The target was a bacterial cytoplasmic protein: MVVGVMELHFALIDNDSLKQKRSVVKRIVHRCRNNFNVSVAEVEDQDFTDRATIGVVAVGNDARYIGGLLDKLEGFVDRLALAELLDAPKTIERY

The starting antibody Fv, numbered sequentially along each chain, was: VH: EVQLVESGGGVVQPGRSLRLSCAASEFTFSSHSMHWVRQAPGKGLEWVALIERRTLNKYYADSVKGRFTISRDNSKNTLYLQMNSLRAEDTAVYYCARQATPSSGLGSGLDVWGQGTTVTVSS VL: EIVMTQSPAFMSATPGDKVNISCKASQDVEDFLNWYQQKPGEAAIFIIQEVSTRVPGISPRFSGSGYGTDFTLTINNIESEDAAYYFCLQNDVDPYTFGGGTKVEIK

Predicted starting complex, target first:
């Protein structure tokens, strides 16, 4: 069993509304769920207006496939331009 | 001023290859996803390809998939389009376009275009 | 692939008119819809971001509306310099696709 984990670190430049930040995060999470077979949620920084951390988990049987899926998801959220993607560290492990 | 300058267009026979270049200046090239857009004579715009700024993943229109390859050299501030197995329907003006960033306030729009380079595929 | 259908393909307008250009997507693209203006022999220019936000420097005579599958570009008090082709582009999912374009002429 192969498990891939990715953290998406976003900045919301010049945002001071927690309501707007949460709206942006909900859109990113919804778009990821609809386009990729992953579990995804906001995992840290919930009370910050100007940043968000979204966790992504995928399961499969092939590390190259899981790595490629996470790379595609990273590019997908970056191209949406809903927030500035700062970093997307990934870990892929076999269990 | 921010500029994109395409080159490498010309007249070629069907089945031949051609490589387009797009030289970027006055902005941080590596910070932008880059696109090729084409326009056949008397026709509308057709999106051709993109290469992502972070992952370097490449995406293509169905009409060119398997024949065209987009690439970039960030050290030379240059975008490329390798066009193989050219067909008459590939005849067009080819535009290089820069994708905006969230920090610009322009979302994912194609905010800077070059003037284009003409490719003519005919016998 | 998402098909973007623009209508009309061609229109003629008189200075001062209000002009509406329709763009319809074959599937829901939310607000990932941009508008471009292209004058003959030139590259396109970016005029409307994400359905309704004018790009800086674009005349307030231009506005956009819609969501999901149905979008409209509106030009109020049209002027002779607005004669051009207008294209919508969906950038929701790859491959990105343009509408077929609308040619606007001014009498």
């Amino acid at each position: 069993m192969v498990v891939g984990v990715m953290e998406l670190h976003f900045a919301l430049i010049d945002n001071d509304s927690l309501k707007q930040k949460r709206s942006v995060v909900k859109r990113i999470v919804h778009r990821c769920r609809n386009n990729f077979n992953v579990s995804v949620a906001e995992v840290e920084d919930q009370d910050f207006t100007d940043r968000a951390t979204i966790g992504v988990v995928a399961v499969g049987n092939d590390a190259r496939y899981i790595g490629g899926l996470l790379d595609k998801l990273e590019g997908f959220v970056d191209r949406l331009a809903l927030a500035e993607l700062l970093d997307a560290p990934k870990t892929i492990e076999r269990y | 001023e921010v500029q994109l300058v395409e080159s490498g267009g010309g007249v070629v026979q069907p089945g031949r290859s051609l490589r387009l270049s797009c030289a970027a200046s006055e902005f941080t090239f590596s910070s932008h996803s880059m696109h090729w857009v084409r326009q056949a004579p008397g026709k509308g715009l057709e999106w051709v390809a993109l290469i992502e700024r972070r992952t370097l993943n490449k995406y293509y229109a169905d009409s060119v998939k398997g024949r065209f390859t987009i690439s970039r050299d960030n050290s030379k501030n240059t975008l490329y389009l390798q066009m193989n197995s050219l067909r008459a329907e590939d005849t067009a003006v080819y535009y290089c376009a820069r994708q905006a960033t969230p920090s610009s306030g322009l979302g994912s729009g194609l905010d800077v275009w070059g003037q284009g380079t003409t490719v003519t595929v005919s016998s | 692939e998402i098909v973007m259908t623009q209508s009309p393909a061609f229109m003629s307008a008189t200075p001062g008119d209000k002009v509406n250009i329709s763009c319809k997507a074959s599937q829901d693209v939310e607000d990932f819809l941009n508008w471009y203006q292209q004058k003959p022999g030139e590259a396109a220019i970016f005029i409307i971001q994400e359905v309704s936000t004018r790009v800086p420097g674009i005349s307030p005579r231009f506005s956009g509306s819609g969501y999901g599958t149905d979008f409209t570009l509106t030009i109020n008090n049209i002027e002779s310099e607005d004669a051009a082709y207008y294209f919508c582009l969906q950038n929701d999912v790859d491959p990105y696709t343009f509408g077929g374009g609308t040619k606007v002429e001014i009498k």

All structures and mutation effects described here were inferred from computational predictions, and none was measured.

## Trial 1: CDR-H3 and CDR-L1

Bearing heavy-chain Q99→Y + S103→Y + light-chain D31→E, the antibody was predicted to bind about as strongly as before. The tyrosines turned marginal contacts into packing: Y99 against target R79, whose backbone it also hydrogen-bonded, and Y103 against target I13 and E84. Light-chain E31 kept the salt bridge to target R27. CDR-H2 gained some contacts and lost others, perhaps evening things out, and the starting design remained the baseline.

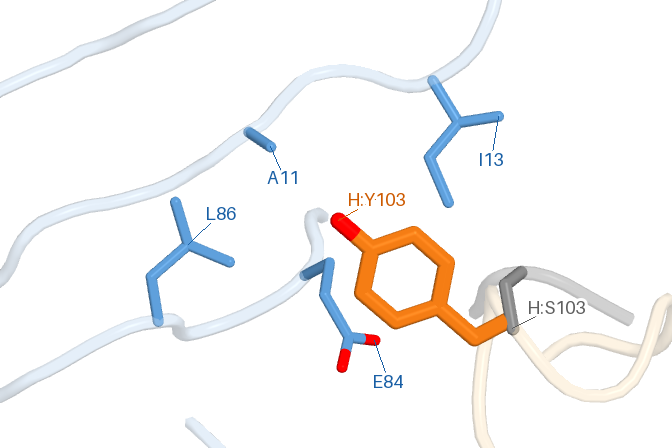
Heavy-chain S103→Y, with the old side chain gray, the new one orange, and target A11, I13, E84 and L86 blue. Only one of the repeated predictions is pictured each time, with dashes for its possible hydrogen bonds; the text goes by what most predictions agree on, which may be fewer bonds.

## Trial 2: Heavy-chain 103 and 110

Against the baseline, heavy-chain S103→R + L110→M won on predicted binding, and both were carried forward. Where serine had grazed target E84, arginine formed a salt bridge. Heavy-chain R53 exchanged its own bridge to E84 for a hydrogen bond to the target L85 backbone, and heavy-chain R54 reached target D87. Position 110 made no stable contact, so better pairing along this acidic strand seems the likelier cause, though neither mutation was tested alone.

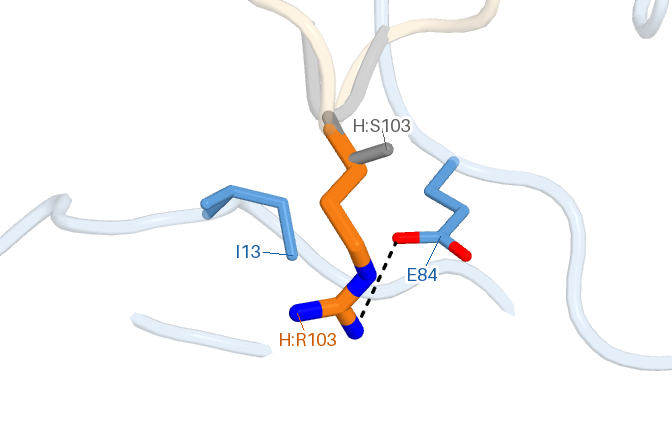
Heavy-chain S103→R beside target I13 and E84.

## Trial 3: CDR-L3 and heavy-chain 110

Between the baseline and heavy-chain M110→L + light-chain D92→N + V93→N, the better predicted binder was the variant, which became the baseline. N92 replaced a salt bridge to target R31 with a hydrogen bond and kept its backbone bond there. N93 hydrogen-bonded to target N35, which valine's side chain cannot do. The restored heavy-chain L110 stayed off the interface, and the credit could not be divided.

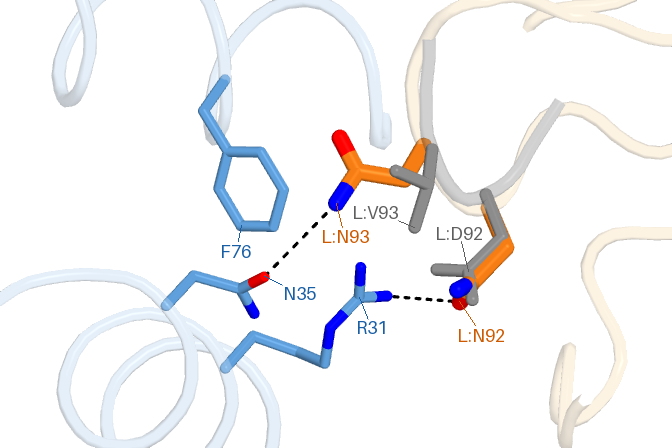
Light-chain D92→N + V93→N beside target R31, N35 and F76.

## Trial 4: Heavy-chain 52

With heavy-chain E52→D introduced, predicted affinity fell. Aspartate kept the salt bridge to target R79 but lost glutamate's packing against target G75 and R79. Charge alone was apparently insufficient: the extra methylene probably let the side chain lie against the helix.

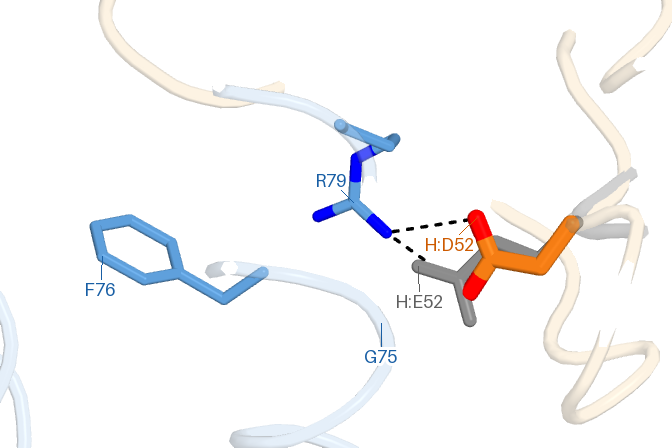
Heavy-chain E52→D beside target G75, F76 and R79.

## Trial 5: CDR-H2 and CDR-L3

Bearing heavy-chain E52→Q + light-chain N92→Y + D94→E, the antibody was predicted to bind less strongly. The pose shifted, with Y92 lying against target N35 and F76, and E94 bridging target K72 as well as R79. Neutral heavy-chain Q52, however, lost both the salt bridge and the packing with R79, which may have outweighed those additions.

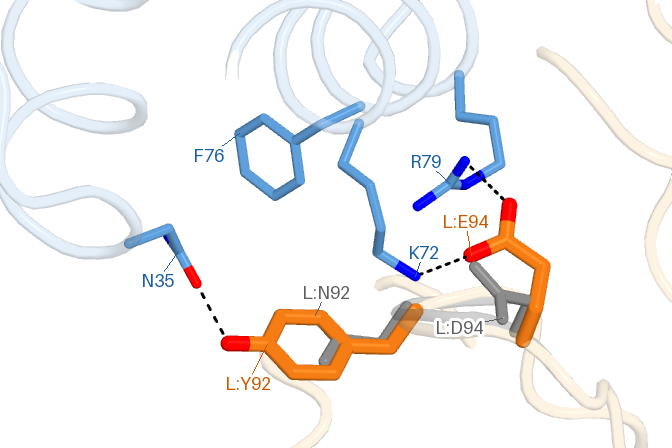
Light-chain N92→Y + D94→E near target N35, K72, F76 and R79, with the old binder superposed on the new pose.

## Trial 6: Heavy-chain 54

Against the baseline, heavy-chain R54→H roughly tied on predicted binding and was not adopted. Histidine gave up salt bridges to target E74 and D87 and packing against L85, merely brushing the surface. Those contacts apparently brought little net benefit, as often happens when charges must shed water to pair.

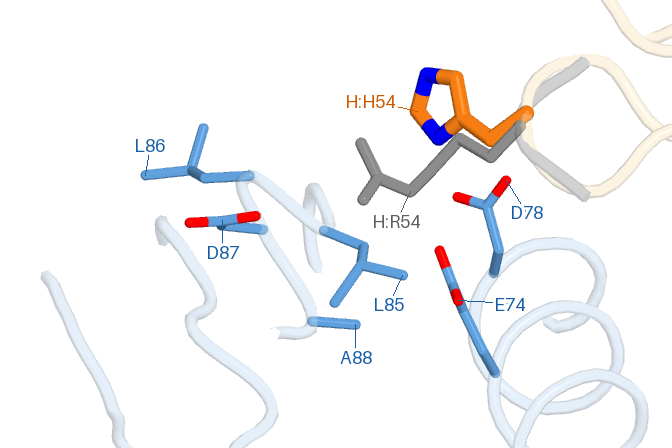
Heavy-chain R54→H near target E74, D78, L85 and D87.

## Trial 7: Heavy-chain 55 and 99

Between the baseline and heavy-chain T55→R + Q99→N, the better predicted binder was the baseline, by far. R55 kept threonine's packing against target E74 and added a salt bridge to D71, but came close to the positive target K90. N99, like glutamine, hardly reached target R79, and heavy-chain E52 lost its packing there. Repulsion from K90 is a plausible cause, though it was not isolated.

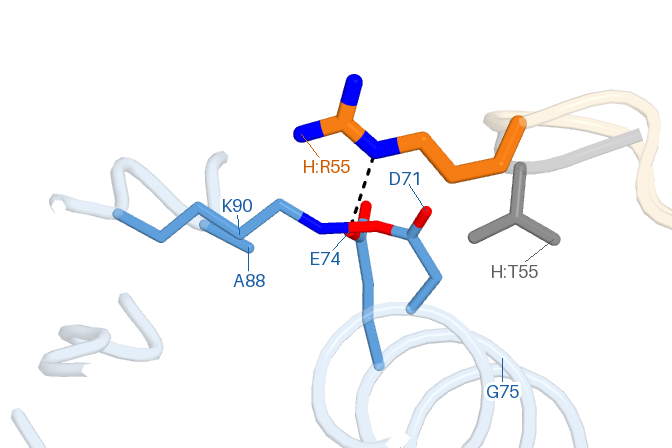
Heavy-chain T55→R near target D71, E74 and K90.

## Trial 8: Heavy-chain 99

With heavy-chain Q99→M introduced, predicted affinity rose, giving a new baseline. Methionine packed against target R79, which glutamine had only skimmed, and heavy-chain S108 gained a hydrogen bond to that residue's backbone. A flexible, nonpolar side chain probably suits the aliphatic stem of an arginine whose charge is already paired.

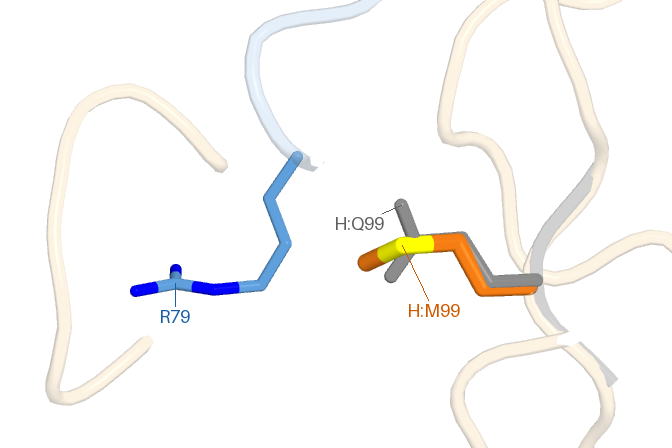
Heavy-chain Q99→M beside target R79.

## Trial 9: Glycine at light-chain 92

Bearing light-chain N92→G, the antibody bound with essentially unchanged predicted strength, so asparagine stayed. The side-chain hydrogen bond to target R31 disappeared while the backbone one survived. Light-chain N93 also lost its bond to target N35, suggesting that neither lost bond was essential.

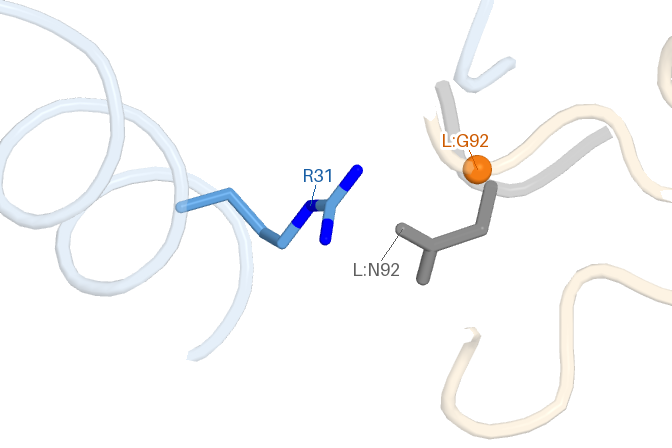
Light-chain N92→G beside target R31.

## Trial 10: Light-chain 94 and 96

Against the baseline, light-chain D94→M + Y96→H lost on predicted binding. Methionine offered target R79 packing in place of a salt bridge, and histidine did not maintain tyrosine's hydrogen bond to it. The arginine's charged head thus lost polar partners, for which nonpolar contact was probably a poor substitute.

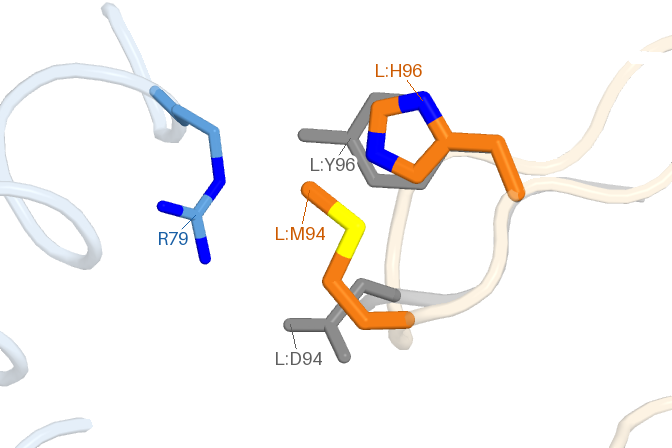
Light-chain D94→M + Y96→H beside target R79.

## Trial 11: Heavy-chain 107 and light-chain 96

Between the baseline and heavy-chain G107→N + light-chain Y96→F, the baseline was expected to bind better. Lacking the hydroxyl, F96 could not hydrogen-bond to target R79, while N107 remained, like glycine, in glancing contact around target A81. The missing hydroxyl is a tempting explanation, but replacing glycine may also have cost something.

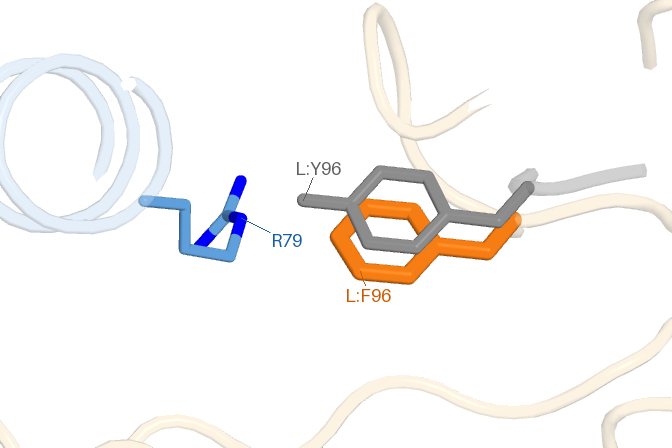
Light-chain Y96→F beside target R79.

## Trial 12: CDR-H2, CDR-H3 and CDR-L1

With heavy-chain R54→Y + R103→E + light-chain F32→I introduced, predicted affinity fell sharply. The antibody could not be placed reliably, so its new contacts are unknown. In the baseline, the arginines had paired with target E74, D87 and E84, and F32 had rested against target L80 and L82. An acid facing E84 could be repulsive, but that is conjecture.

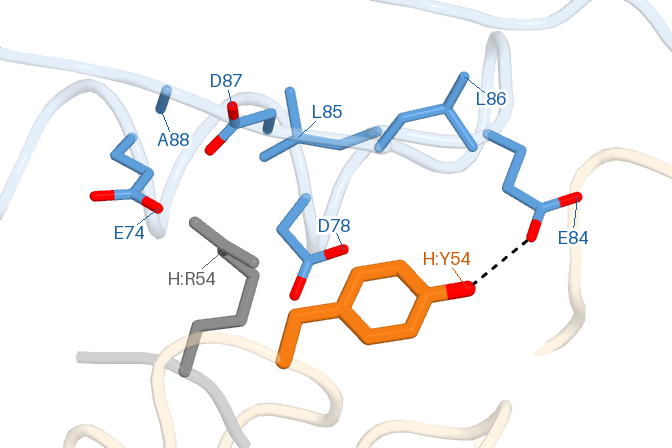
Heavy-chain R54→Y with target E74, D78, E84 and D87.

## Trial 13: Heavy-chain 102 and light-chain 31

Bearing heavy-chain P102→W + light-chain D31→I, the antibody was predicted to bind far less strongly. Tryptophan extended proline's footprint on target A81, A83 and E84 to L12, I13 and L82, while isoleucine traded the salt bridge to target R27 for packing. Heavy-chain R53 and S108 lost their hydrogen bonds to the target backbone. The added bulk may have disturbed the polar fit, although the lost charge could equally be responsible.

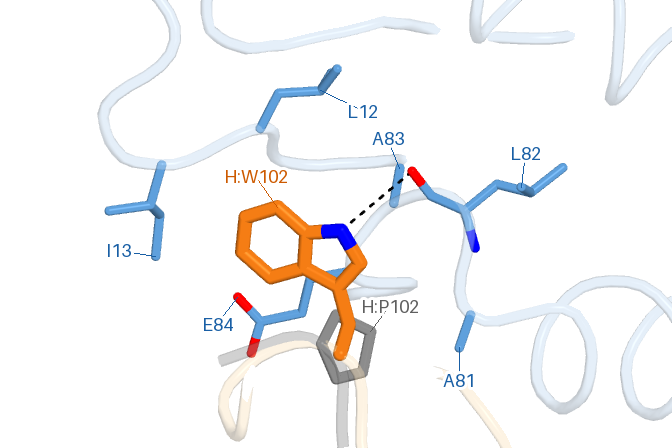
Heavy-chain P102→W near target L12, I13 and A81 through E84.

## Trial 14: Heavy-chain 107

Against the baseline, heavy-chain G107→L lost on modelled binding. Leucine engaged target A81 no better than glycine had, and neighbouring heavy-chain S108 lost its hydrogen bond to the target R79 backbone. Glycine may permit the loop conformation that positions this serine.

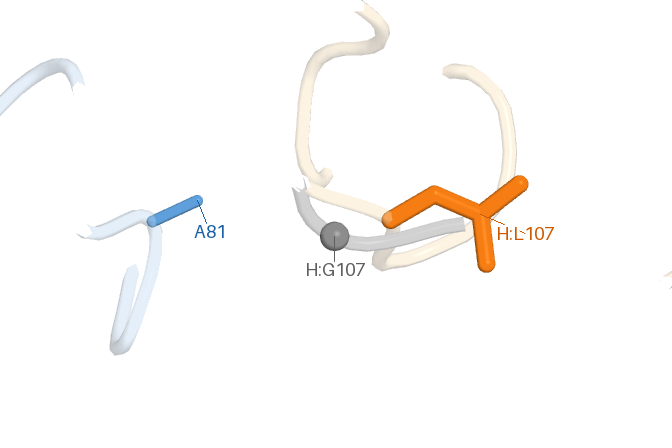
Heavy-chain G107→L beside target A81.

## Trial 15: Light-chain 32

Of the baseline and the light-chain F32→Y variant, the better predicted binder was the baseline. Tyrosine gained packing and a hydrogen bond with target R31 and still met L80, but left L82. Hydrogen bonds from heavy-chain S108 and light-chain N93 also disappeared. The hydroxyl may have drawn the ring away from its hydrophobic seat.

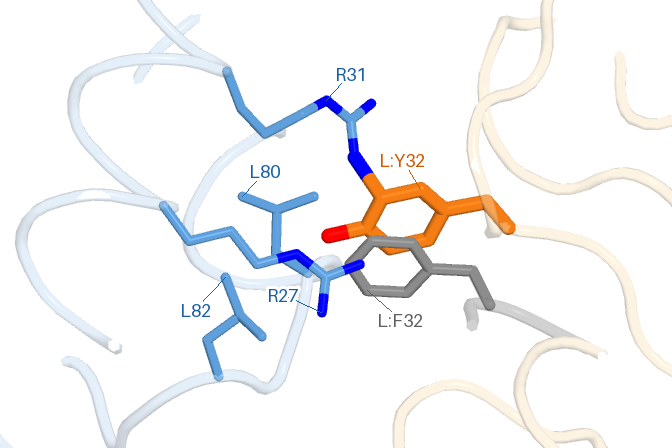
Light-chain F32→Y near target R27, R31, L80 and L82.

## Trial 16: Aspartate at light-chain 92

With light-chain N92→D introduced, predicted affinity held about steady, and the baseline stood. Restoring the salt bridge to target R31 did no better than asparagine's hydrogen bond. Aspartate, asparagine and glycine all kept the backbone bond, so the gain in trial 3 probably owed more to the other mutations made there.

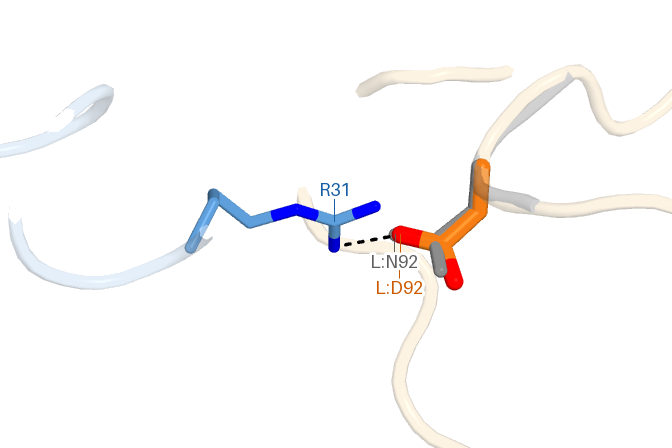
Light-chain N92→D beside target R31.

## Trial 17: Glycines in three loops

Bearing heavy-chain R103→G + light-chain E30→G + N92→G, the antibody was predicted to bind less strongly. G103 lost contact with target E84, and G30 lost the salt bridges to target R27 and R31. G92 kept its backbone bond to R31 and had been tolerated alone, which points to one or both of the removed charges.

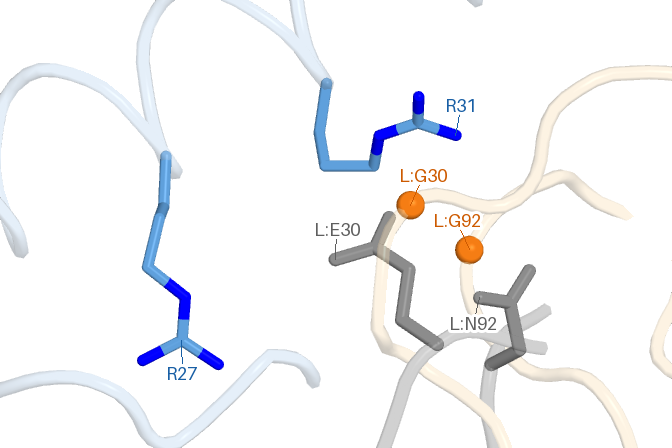
Light-chain E30→G + N92→G beside target R27 and R31.

## The resulting design

The best design came from trial 8 and carried heavy-chain Q99→M + S103→R + light-chain D92→N + V93→N. It was predicted to bind far better than the start.

Its sequence was: VH: EVQLVESGGGVVQPGRSLRLSCAASEFTFSSHSMHWVRQAPGKGLEWVALIERRTLNKYYADSVKGRFTISRDNSKNTLYLQMNSLRAEDTAVYYCARMATPRSGLGSGLDVWGQGTTVTVSS VL: EIVMTQSPAFMSATPGDKVNISCKASQDVEDFLNWYQQKPGEAAIFIIQEVSTRVPGISPRFSGSGYGTDFTLTINNIESEDAAYYFCLQNNNDPYTFGGGTKVEIK

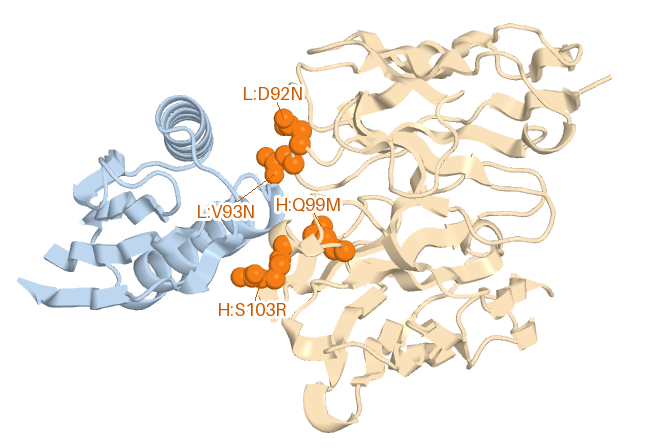
The final complex, with the target pale blue, the binder pale orange and the side chains changed from the start as orange spheres.

## What this target wants

Above all, the predictions favored surrounding target R79. That meant acids at heavy-chain 52 (glutamate over aspartate) and light-chain 94, a tyrosine hydroxyl at light-chain 96, and methionine at heavy-chain 99, the only gain traced to a single mutation.

On either side they favored complementary charge, mostly on the evidence of combined mutations. Light-chain E30 and D31 faced the target's R27 and R31 patch, while heavy-chain R53 and R103 paired with target D78 and E84. The target's hydrophobic stretch from L80 to A83 was best served by phenylalanine at light-chain 32 and the compact heavy-chain P102 and G107. Heavy-chain 54 and light-chain 92 were more forgiving.

Designs fared worse in prediction when they stripped polar partners from target R79, put a positive charge near target K90, added a hydroxyl to light-chain F32, or enlarged heavy-chain 102 or 107. Several of these made new contacts, which did not compensate for what they disturbed.